Side-chain changes in a nanobody against a DUF1573 protein

The starting design is a 123-residue nanobody, modelled against a loop-rich, largely acidic surface of a DUF1573 domain-containing protein from Bacteroidaceae. All structures and binding outcomes here come from computation, with nothing measured in the lab.

Target sequence: MKNKILIVCMLLVCSTHTMYAQSFLKKLGKAVERELLSPAGSSDGRRDVSATKVTSPDPEVKVELRDCEQSGDFVKISLLIINQSQLEFALQLEADDGESMAFDPEGNVYKRGITFKFGGQQGDVAQCFLPRDTPVKCLVSIPVEEPIDLLTKVIVFCRGINTTLEKDQLQLTNIPVMHNELNY

Starting design: QVQLVESGGGVVQPGRSLRLSCAASGFTSSVIVEGWYRQAPGKQRELVATIEVEGGSTNYADSVKGRFTISRDNSKNTMYLQMNSLKPEDTAVYYCARRVSPPGSRYYSKLYWGQGTQVTVSS

Co-folded model of the target and the binder:
Amino acid sequence: MKNKILIVCMLLVCSTHTMYAQSFLKKLGKAVERELLSPAGSSDGRRDVSATKVTSPDPEVKVELRDCEQSGDFVKISLLIINQSQLEFALQLEADDGESMAFDPEGNVYKRGITFKFGGQQGDVAQCFLPRDTPVKCLVSIPVEEPIDLLTKVIVFCRGINTTLEKDQLQLTNIPVMHNELNY
Amino acid sequence: QVQLVESGGGVVQPGRSLRLSCAASGFTSSVIVEGWYRQAPGKQRELVATIEVEGGSTNYADSVKGRFTISRDNSKNTMYLQMNSLKPEDTAVYYCARRVSPPGSRYYSKLYWGQGTQVTVSS
Repeated sequence: MKNKILIVCMLLVCSTHTMYAQSFLKKLGKAVERELLSPAGSSDGRRDVSATKVTSPDPEVKVELRDCEQSGDFVKISLLIINQSQLEFALQLEADDGESMAFDPEGNVYKRGITFKFGGQQGDVAQCFLPRDTPVKCLVSIPVEEPIDLLTKVIVFCRGINTTLEKDQLQLTNIPVMHNELNY
Repeated sequence: QVQLVESGGGVVQPGRSLRLSCAASGFTSSVIVEGWYRQAPGKQRELVATIEVEGGSTNYADSVKGRFTISRDNSKNTMYLQMNSLKPEDTAVYYCARRVSPPGSRYYSKLYWGQGTQVTVSS
């Protein structure tokens, strides 16, 4: 982390694939470009925002990445979860040591203290009923000890209640972490 | 080695009934939930009905509520879908699916699929 050169175009994929594409994409590109142009290197710092990927736990559940920012000791990921099936069910998110976790390009693993804000619940387990075609906001908070510019992988364990999902997790890949420039 | 085999599909007129069966073999781990999916030509696969193995709780897609009934016969290791009042919109390949969990691991559960059976509703 402290010596990494990080290259991510998050939310081009998520913002281009979601309703936040234009604004977040520009913000993402500027943050990534500035970090890559630091004195650390001469790498090919150009990043294709299409490298950001969101993998849903089910073809009938849409997961959109809205934002990823570091605020103090936390990286906070804002997601929009949309049940596009004809069944109404509850989705449960779980952070257990070893089940939900995040990775950075230096190989660090972040899995302690992950929490969710989802459906009015907050904690290491949060459940929300998903009506059809109704977007529900989810916030994932990941404790970190240093500034992070990129998460290469985020895995969130999830489980359907009174339904079945094709997978028991959602995944985010190559997620740039934005920092508020006014908060030097 | 593990198998799910659907049967009972066919061609029927609107308003008629069909009963699909899903026979399971070779499974040695705990079954959590079973379900029926369907996929019409050119469309995304969709979940139609589920049944939880413990408690027998069922859930249905809105388009089939009141017409379709999912059930299990544990002694035969077989799941059924009774489809009444069939409509042309019900035309699809129907797949059974089974979620299985090894003891002691929640995130290692796996969804297994059958090969599918065709249901065609037309005059």

Numbering runs sequentially along each chain, without an antibody numbering scheme. The binder's framework supplies much of the interface: Q44, E46, L47 and A61 to S63 meet target P59, E60, Q86 and L87, and binder D62 forms a salt bridge with target R132. CDR2 gathers around target N162 and T163, while binder V33 and Y37 rest against target T164. CDR3 reaches target E99 and the stretch from T164 to E166. Each trial makes one change to the current lead, which at first is the starting design.

1. What is the verdict on L111F, in CDR3? Prediction: Strongly detrimental. Binder L111 rests against target E166, and with phenylalanine there the binder has no reliable placement. The rigid ring may be too bulky for the space leucine fills.

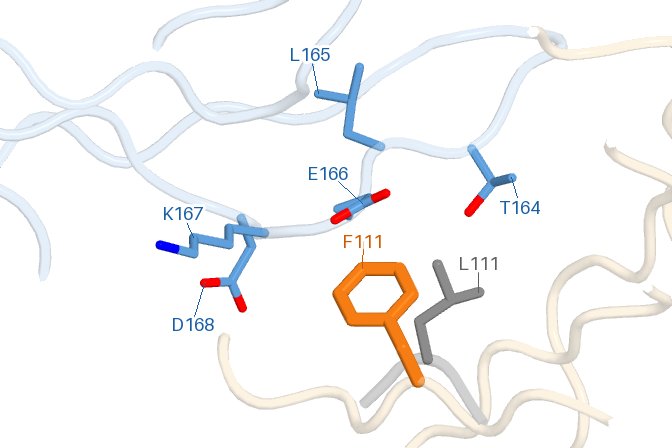
L111F laid onto the earlier design's pose, with the old side chain gray, the new one orange and target T164 to D168 blue. Throughout, dashed lines are the polar contacts of just the one model drawn; only those that persist from model to model count as bonds in the text.

2. Would Y107K, in CDR3, count as an affinity-maturing change? Prediction: Yes, affinity improves greatly. The tyrosine lies against target E99. Lysine lies against target D96, E99 and F157 and forms salt bridges with both acids, while binder N59 gains contact with target N162. A flexible, positive side chain suits this acidic patch, though the benefit could also come from removing the tyrosine. Y107K is carried forward in the current lead.

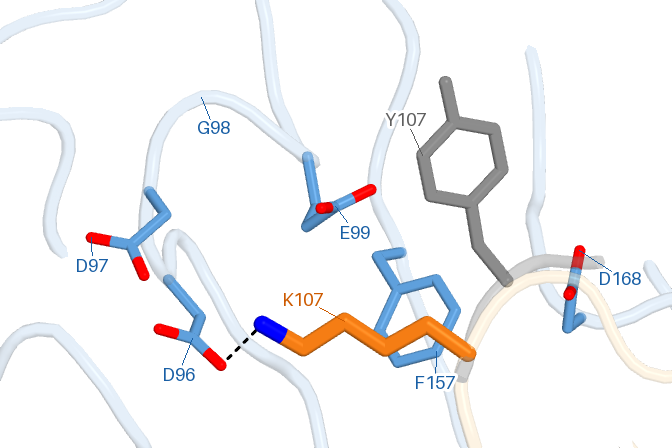
Y107K with target D96 to E99, F157 and D168.

3. After L111Y, does the binder attach better than before? Prediction: No, it attaches far less well. Leucine's contact with target E166 gives way to a complex that cannot be modelled with confidence. Tyrosine fares like phenylalanine, suggesting that a hydroxyl does not make a ring acceptable here.

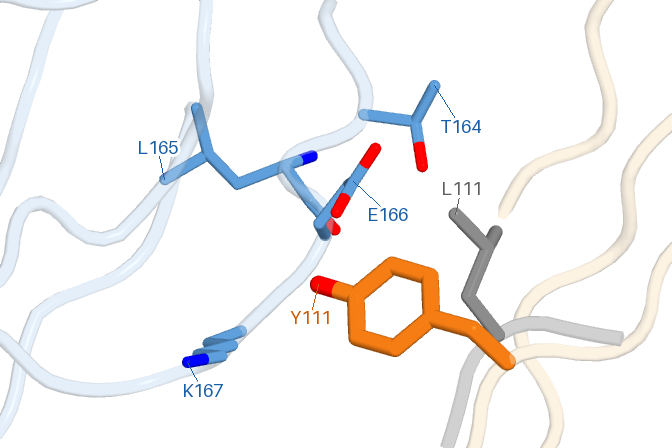
L111Y laid onto the earlier pose, beside target T164 to K167.

4. How does Y108N, in CDR3, affect recognition of the target? Prediction: Recognition looks essentially the same. In the current lead, binder Y108 leans on target E99, whereas the smaller asparagine only grazes target D168. The ring's contact seems dispensable, but with no clear gain, Y108 stays.

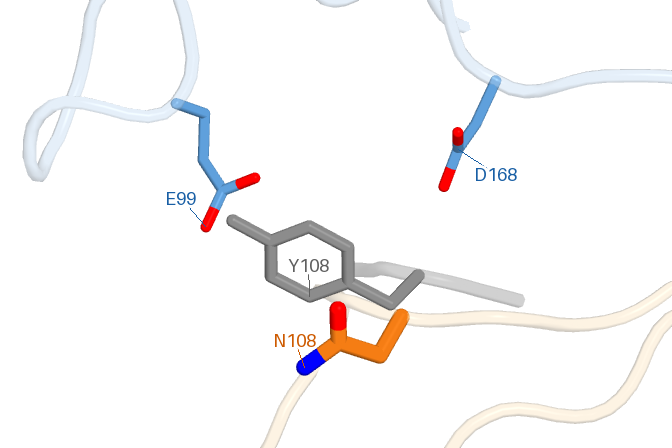
Y108N with target E99 and D168.

5. Judge the L111T variant: which way does binding go? Prediction: It drops steeply. With threonine replacing the leucine against target E166, no dependable binding arrangement emerges. Threonine is shorter, polar and branched near the backbone, so this position appears to need more than just the absence of a ring.

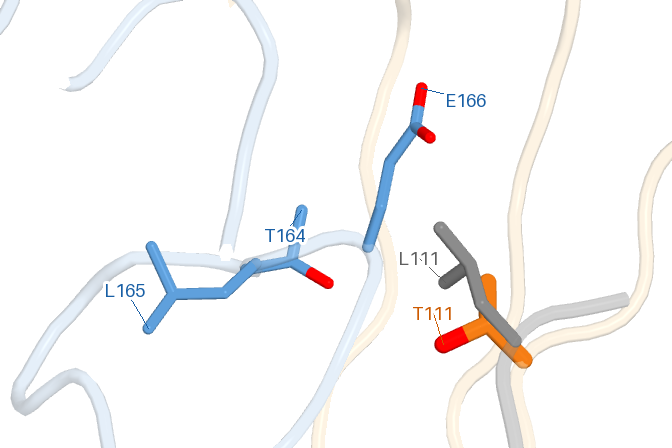
L111T laid onto the earlier pose, beside target T164, L165 and E166.

6. What is the verdict on T50S, in CDR2? Prediction: Strongly detrimental. Binder T50 sits against target T163, and the serine variant cannot be placed reliably. Serine keeps the hydroxyl but lacks the methyl group, which may fill space or steady the side chain.

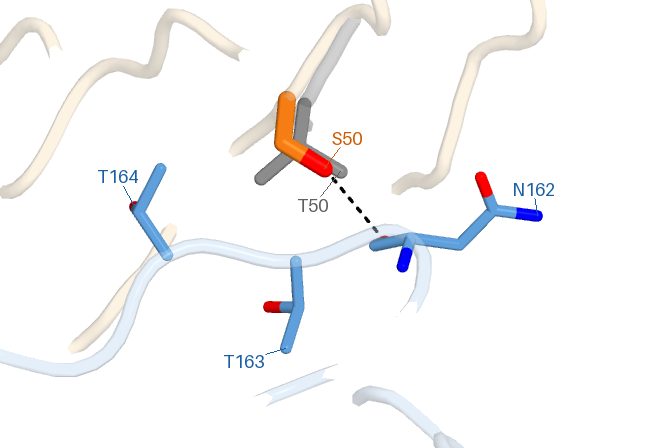
T50S with target N162, T163 and T164.

7. Would R99K, in CDR3, count as an affinity-maturing change? Prediction: Yes, it matures affinity. Arginine hydrogen-bonds to the backbone of target L165 and E166. Lysine keeps the L165 bond, gives up the E166 bond and forms a salt bridge with target D168, to which binder S109 also gains a hydrogen bond. Both side chains are positive, so the gain probably reflects where the charge sits. R99K joins Y107K in the current lead.

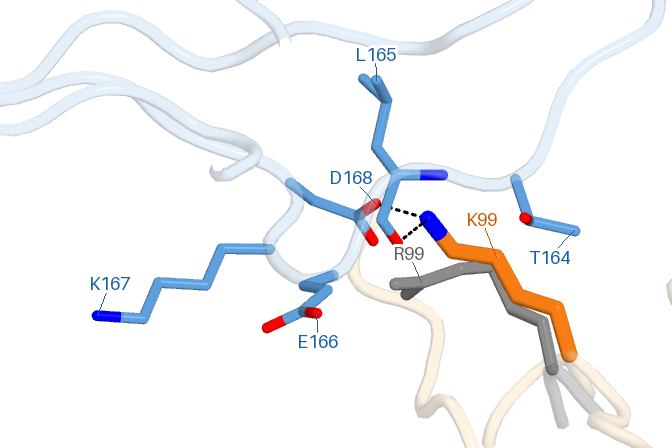
R99K with target T164 to D168.

8. After N59H, in CDR2, does the binder attach better than before? Prediction: No, it attaches far less well. Binder N59 touches target L87 and hydrogen-bonds to the backbone of target E88 and N162. Histidine leaves the binder's position uncertain, perhaps because its ring cannot reproduce the small amide's bonding geometry.

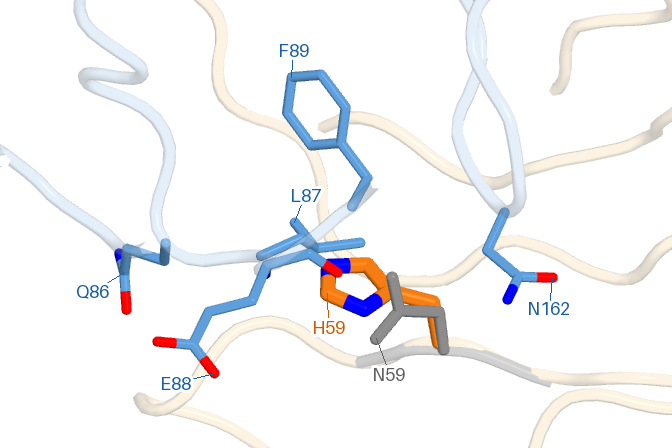
N59H laid onto the earlier pose, beside target Q86 to F89 and N162.

9. What does N59V do to recognition of the target? Prediction: Recognition suffers badly. No trustworthy model of the complex results. Valine might suit the hydrophobic target L87, but its side chain cannot hydrogen-bond to E88 or N162. Together with histidine, it suggests that both shape and polarity matter here.

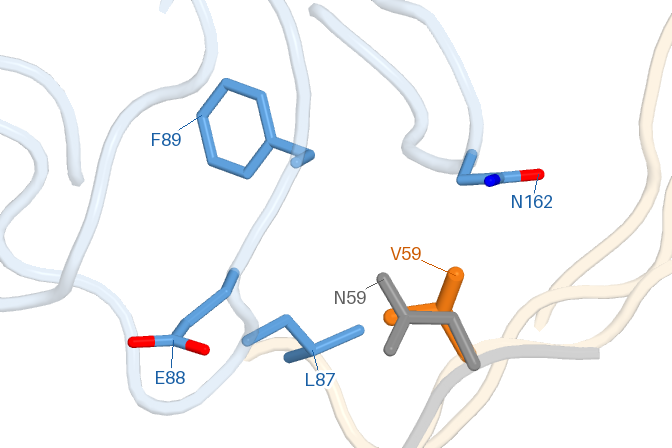
N59V laid onto the earlier pose, beside target L87 to F89 and N162.

10. Judge the K107R variant: which way does binding go? Prediction: It holds steady. Arginine stays against target E99 and F157, moves the salt bridge from D96 to E99 and hydrogen-bonds to the G98 backbone. Binder K99 gains a bond to the target T164 backbone as binder Y37 loses its own, and binder Y108 lets go of target E99. These exchanges seem to cancel, and K107 stays.

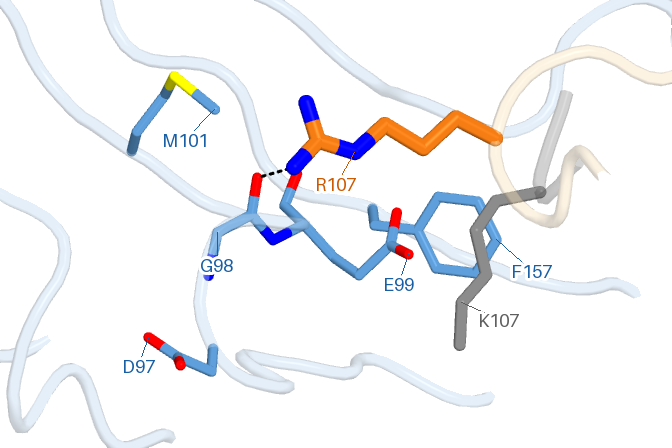
K107R with the old binder laid onto the new pose, beside target D97 to E99, M101 and F157.

11. What is the verdict on S109G, in CDR3? Prediction: Neutral. Serine hydrogen-bonds to target D168 through both backbone and side chain. Glycine keeps only the backbone bond, and binder K107 slips off target E99. The hydroxyl appears to add little, and the current lead is unchanged.

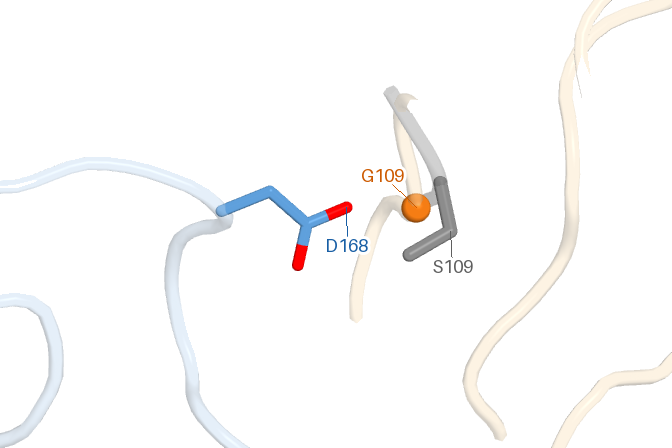
S109G with target D168.

12. With K99 and K107 in place, would L111Y count as an affinity-maturing change? Prediction: No, it erodes affinity severely. Leucine still lies against target E166 in the current lead, and the tyrosine variant again has no credible placement. The lysines do not seem to compensate for a ring here.

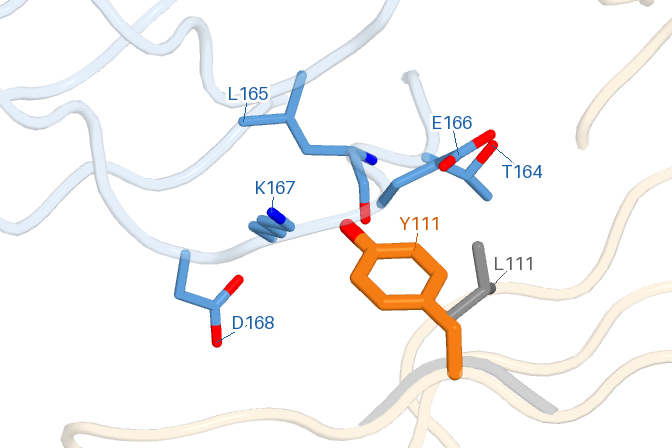
L111Y laid onto the earlier pose, beside target T164 to D168.

13. With K99 in place, does the binder attach better after T50S? Prediction: No, it attaches less well. Threonine now hydrogen-bonds to the target N162 backbone as well as touching T163, while serine only brushes target L87 and N162 to T164. The loss is milder than in trial 6, but again suggests that the methyl helps seat this residue. T50 stays.

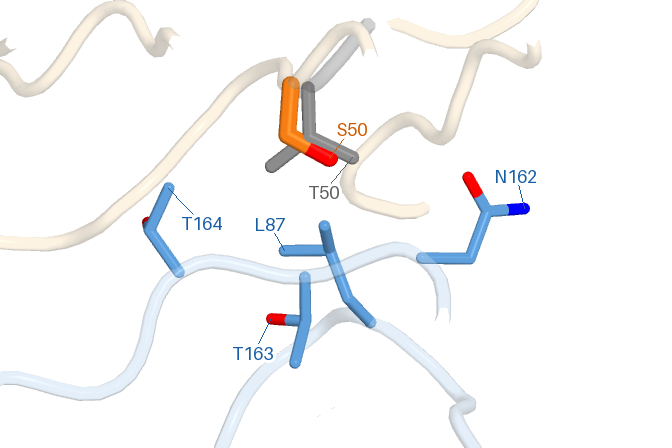
T50S with target L87 and N162 to T164.

14. How does Y108L affect recognition of the target? Prediction: Recognition is essentially unchanged. Tyrosine touches and hydrogen-bonds to target E99, whereas leucine makes no lasting target contact. Binder R106 gains a salt bridge with target E94 but also nears the like charge of target R159. Position 108 again looks tolerant, and the change is not kept.

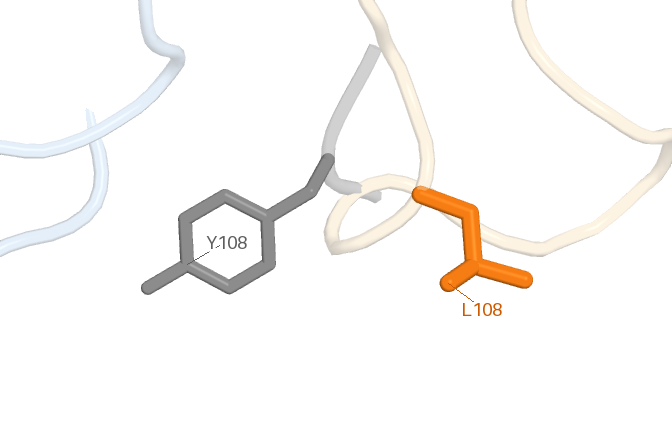
Y108L with the old binder laid onto the new pose and no target residue near enough to draw.

15. Judge the K107S variant: which way does binding go? Prediction: It stays about level. Serine gives up the salt bridge with target D96 and only skims target E99, F157 and D168, while binder Y108 loses its hold on E99. The contacts do not explain why this costs so little. With lysine, arginine and serine faring alike, the gain in trial 2 may owe more to losing tyrosine than to adding charge, although K99 was absent then. K107 stays.

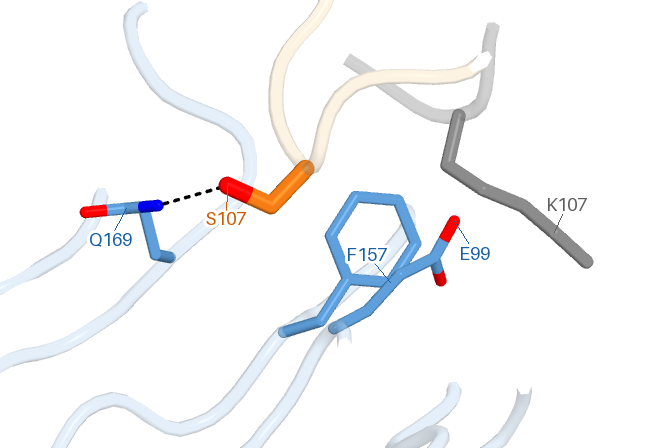
K107S with the old binder laid onto the new pose, beside target E99, F157 and Q169.

16. What is the verdict on S109E? Prediction: Strongly detrimental. Serine hydrogen-bonds to target D168, and glutamate leaves no convincing bound arrangement. Since glycine is tolerated, the likely cause is added bulk or a negative charge beside D168, rather than the missing hydroxyl.

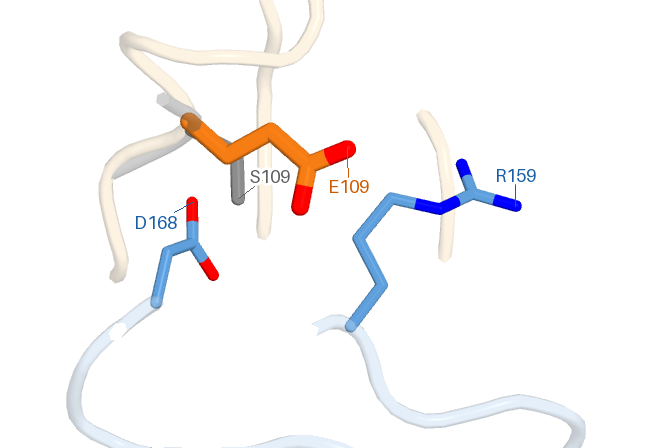
S109E laid onto the earlier pose, beside target R159 and D168.

The best design of the series carries R99K and Y107K. It is predicted to bind far better than the starting design, with moderate confidence in its modelled interface.

Final design: QVQLVESGGGVVQPGRSLRLSCAASGFTSSVIVEGWYRQAPGKQRELVATIEVEGGSTNYADSVKGRFTISRDNSKNTMYLQMNSLKPEDTAVYYCARKVSPPGSRKYSKLYWGQGTQVTVSS

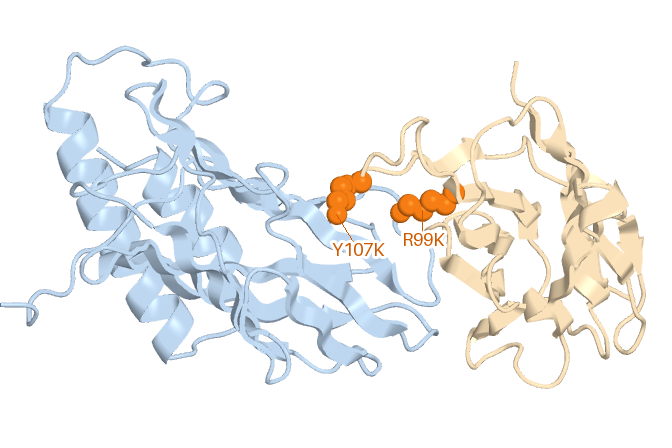
The whole final complex, with the target pale blue, the binder pale orange and the side chains changed by R99K and Y107K as orange spheres.

What does this target want from a binder? The predictions favor a close fit along the target loop from N162 to D168. In CDR2, that means threonine at 50 against target T163, and asparagine at 59 bonding to the backbone of target E88 and N162. In CDR3, it means leucine at 111 against target E166, and lysine in preference to arginine at 99, within reach of target D168. Framework contacts with target P59, E60, Q86, L87 and R132 are present in both the starting and final designs, though no trial tests their importance.

The predictions allow more freedom near target E99. Binder position 107 does well with lysine, arginine or serine, and 108 accepts tyrosine, asparagine or leucine. Position 109, beside target D168, does best small and uncharged. The binder residues they disfavor are tyrosine at 107, glutamate at 109, serine at 50, histidine or valine at 59, and phenylalanine, tyrosine or threonine at 111.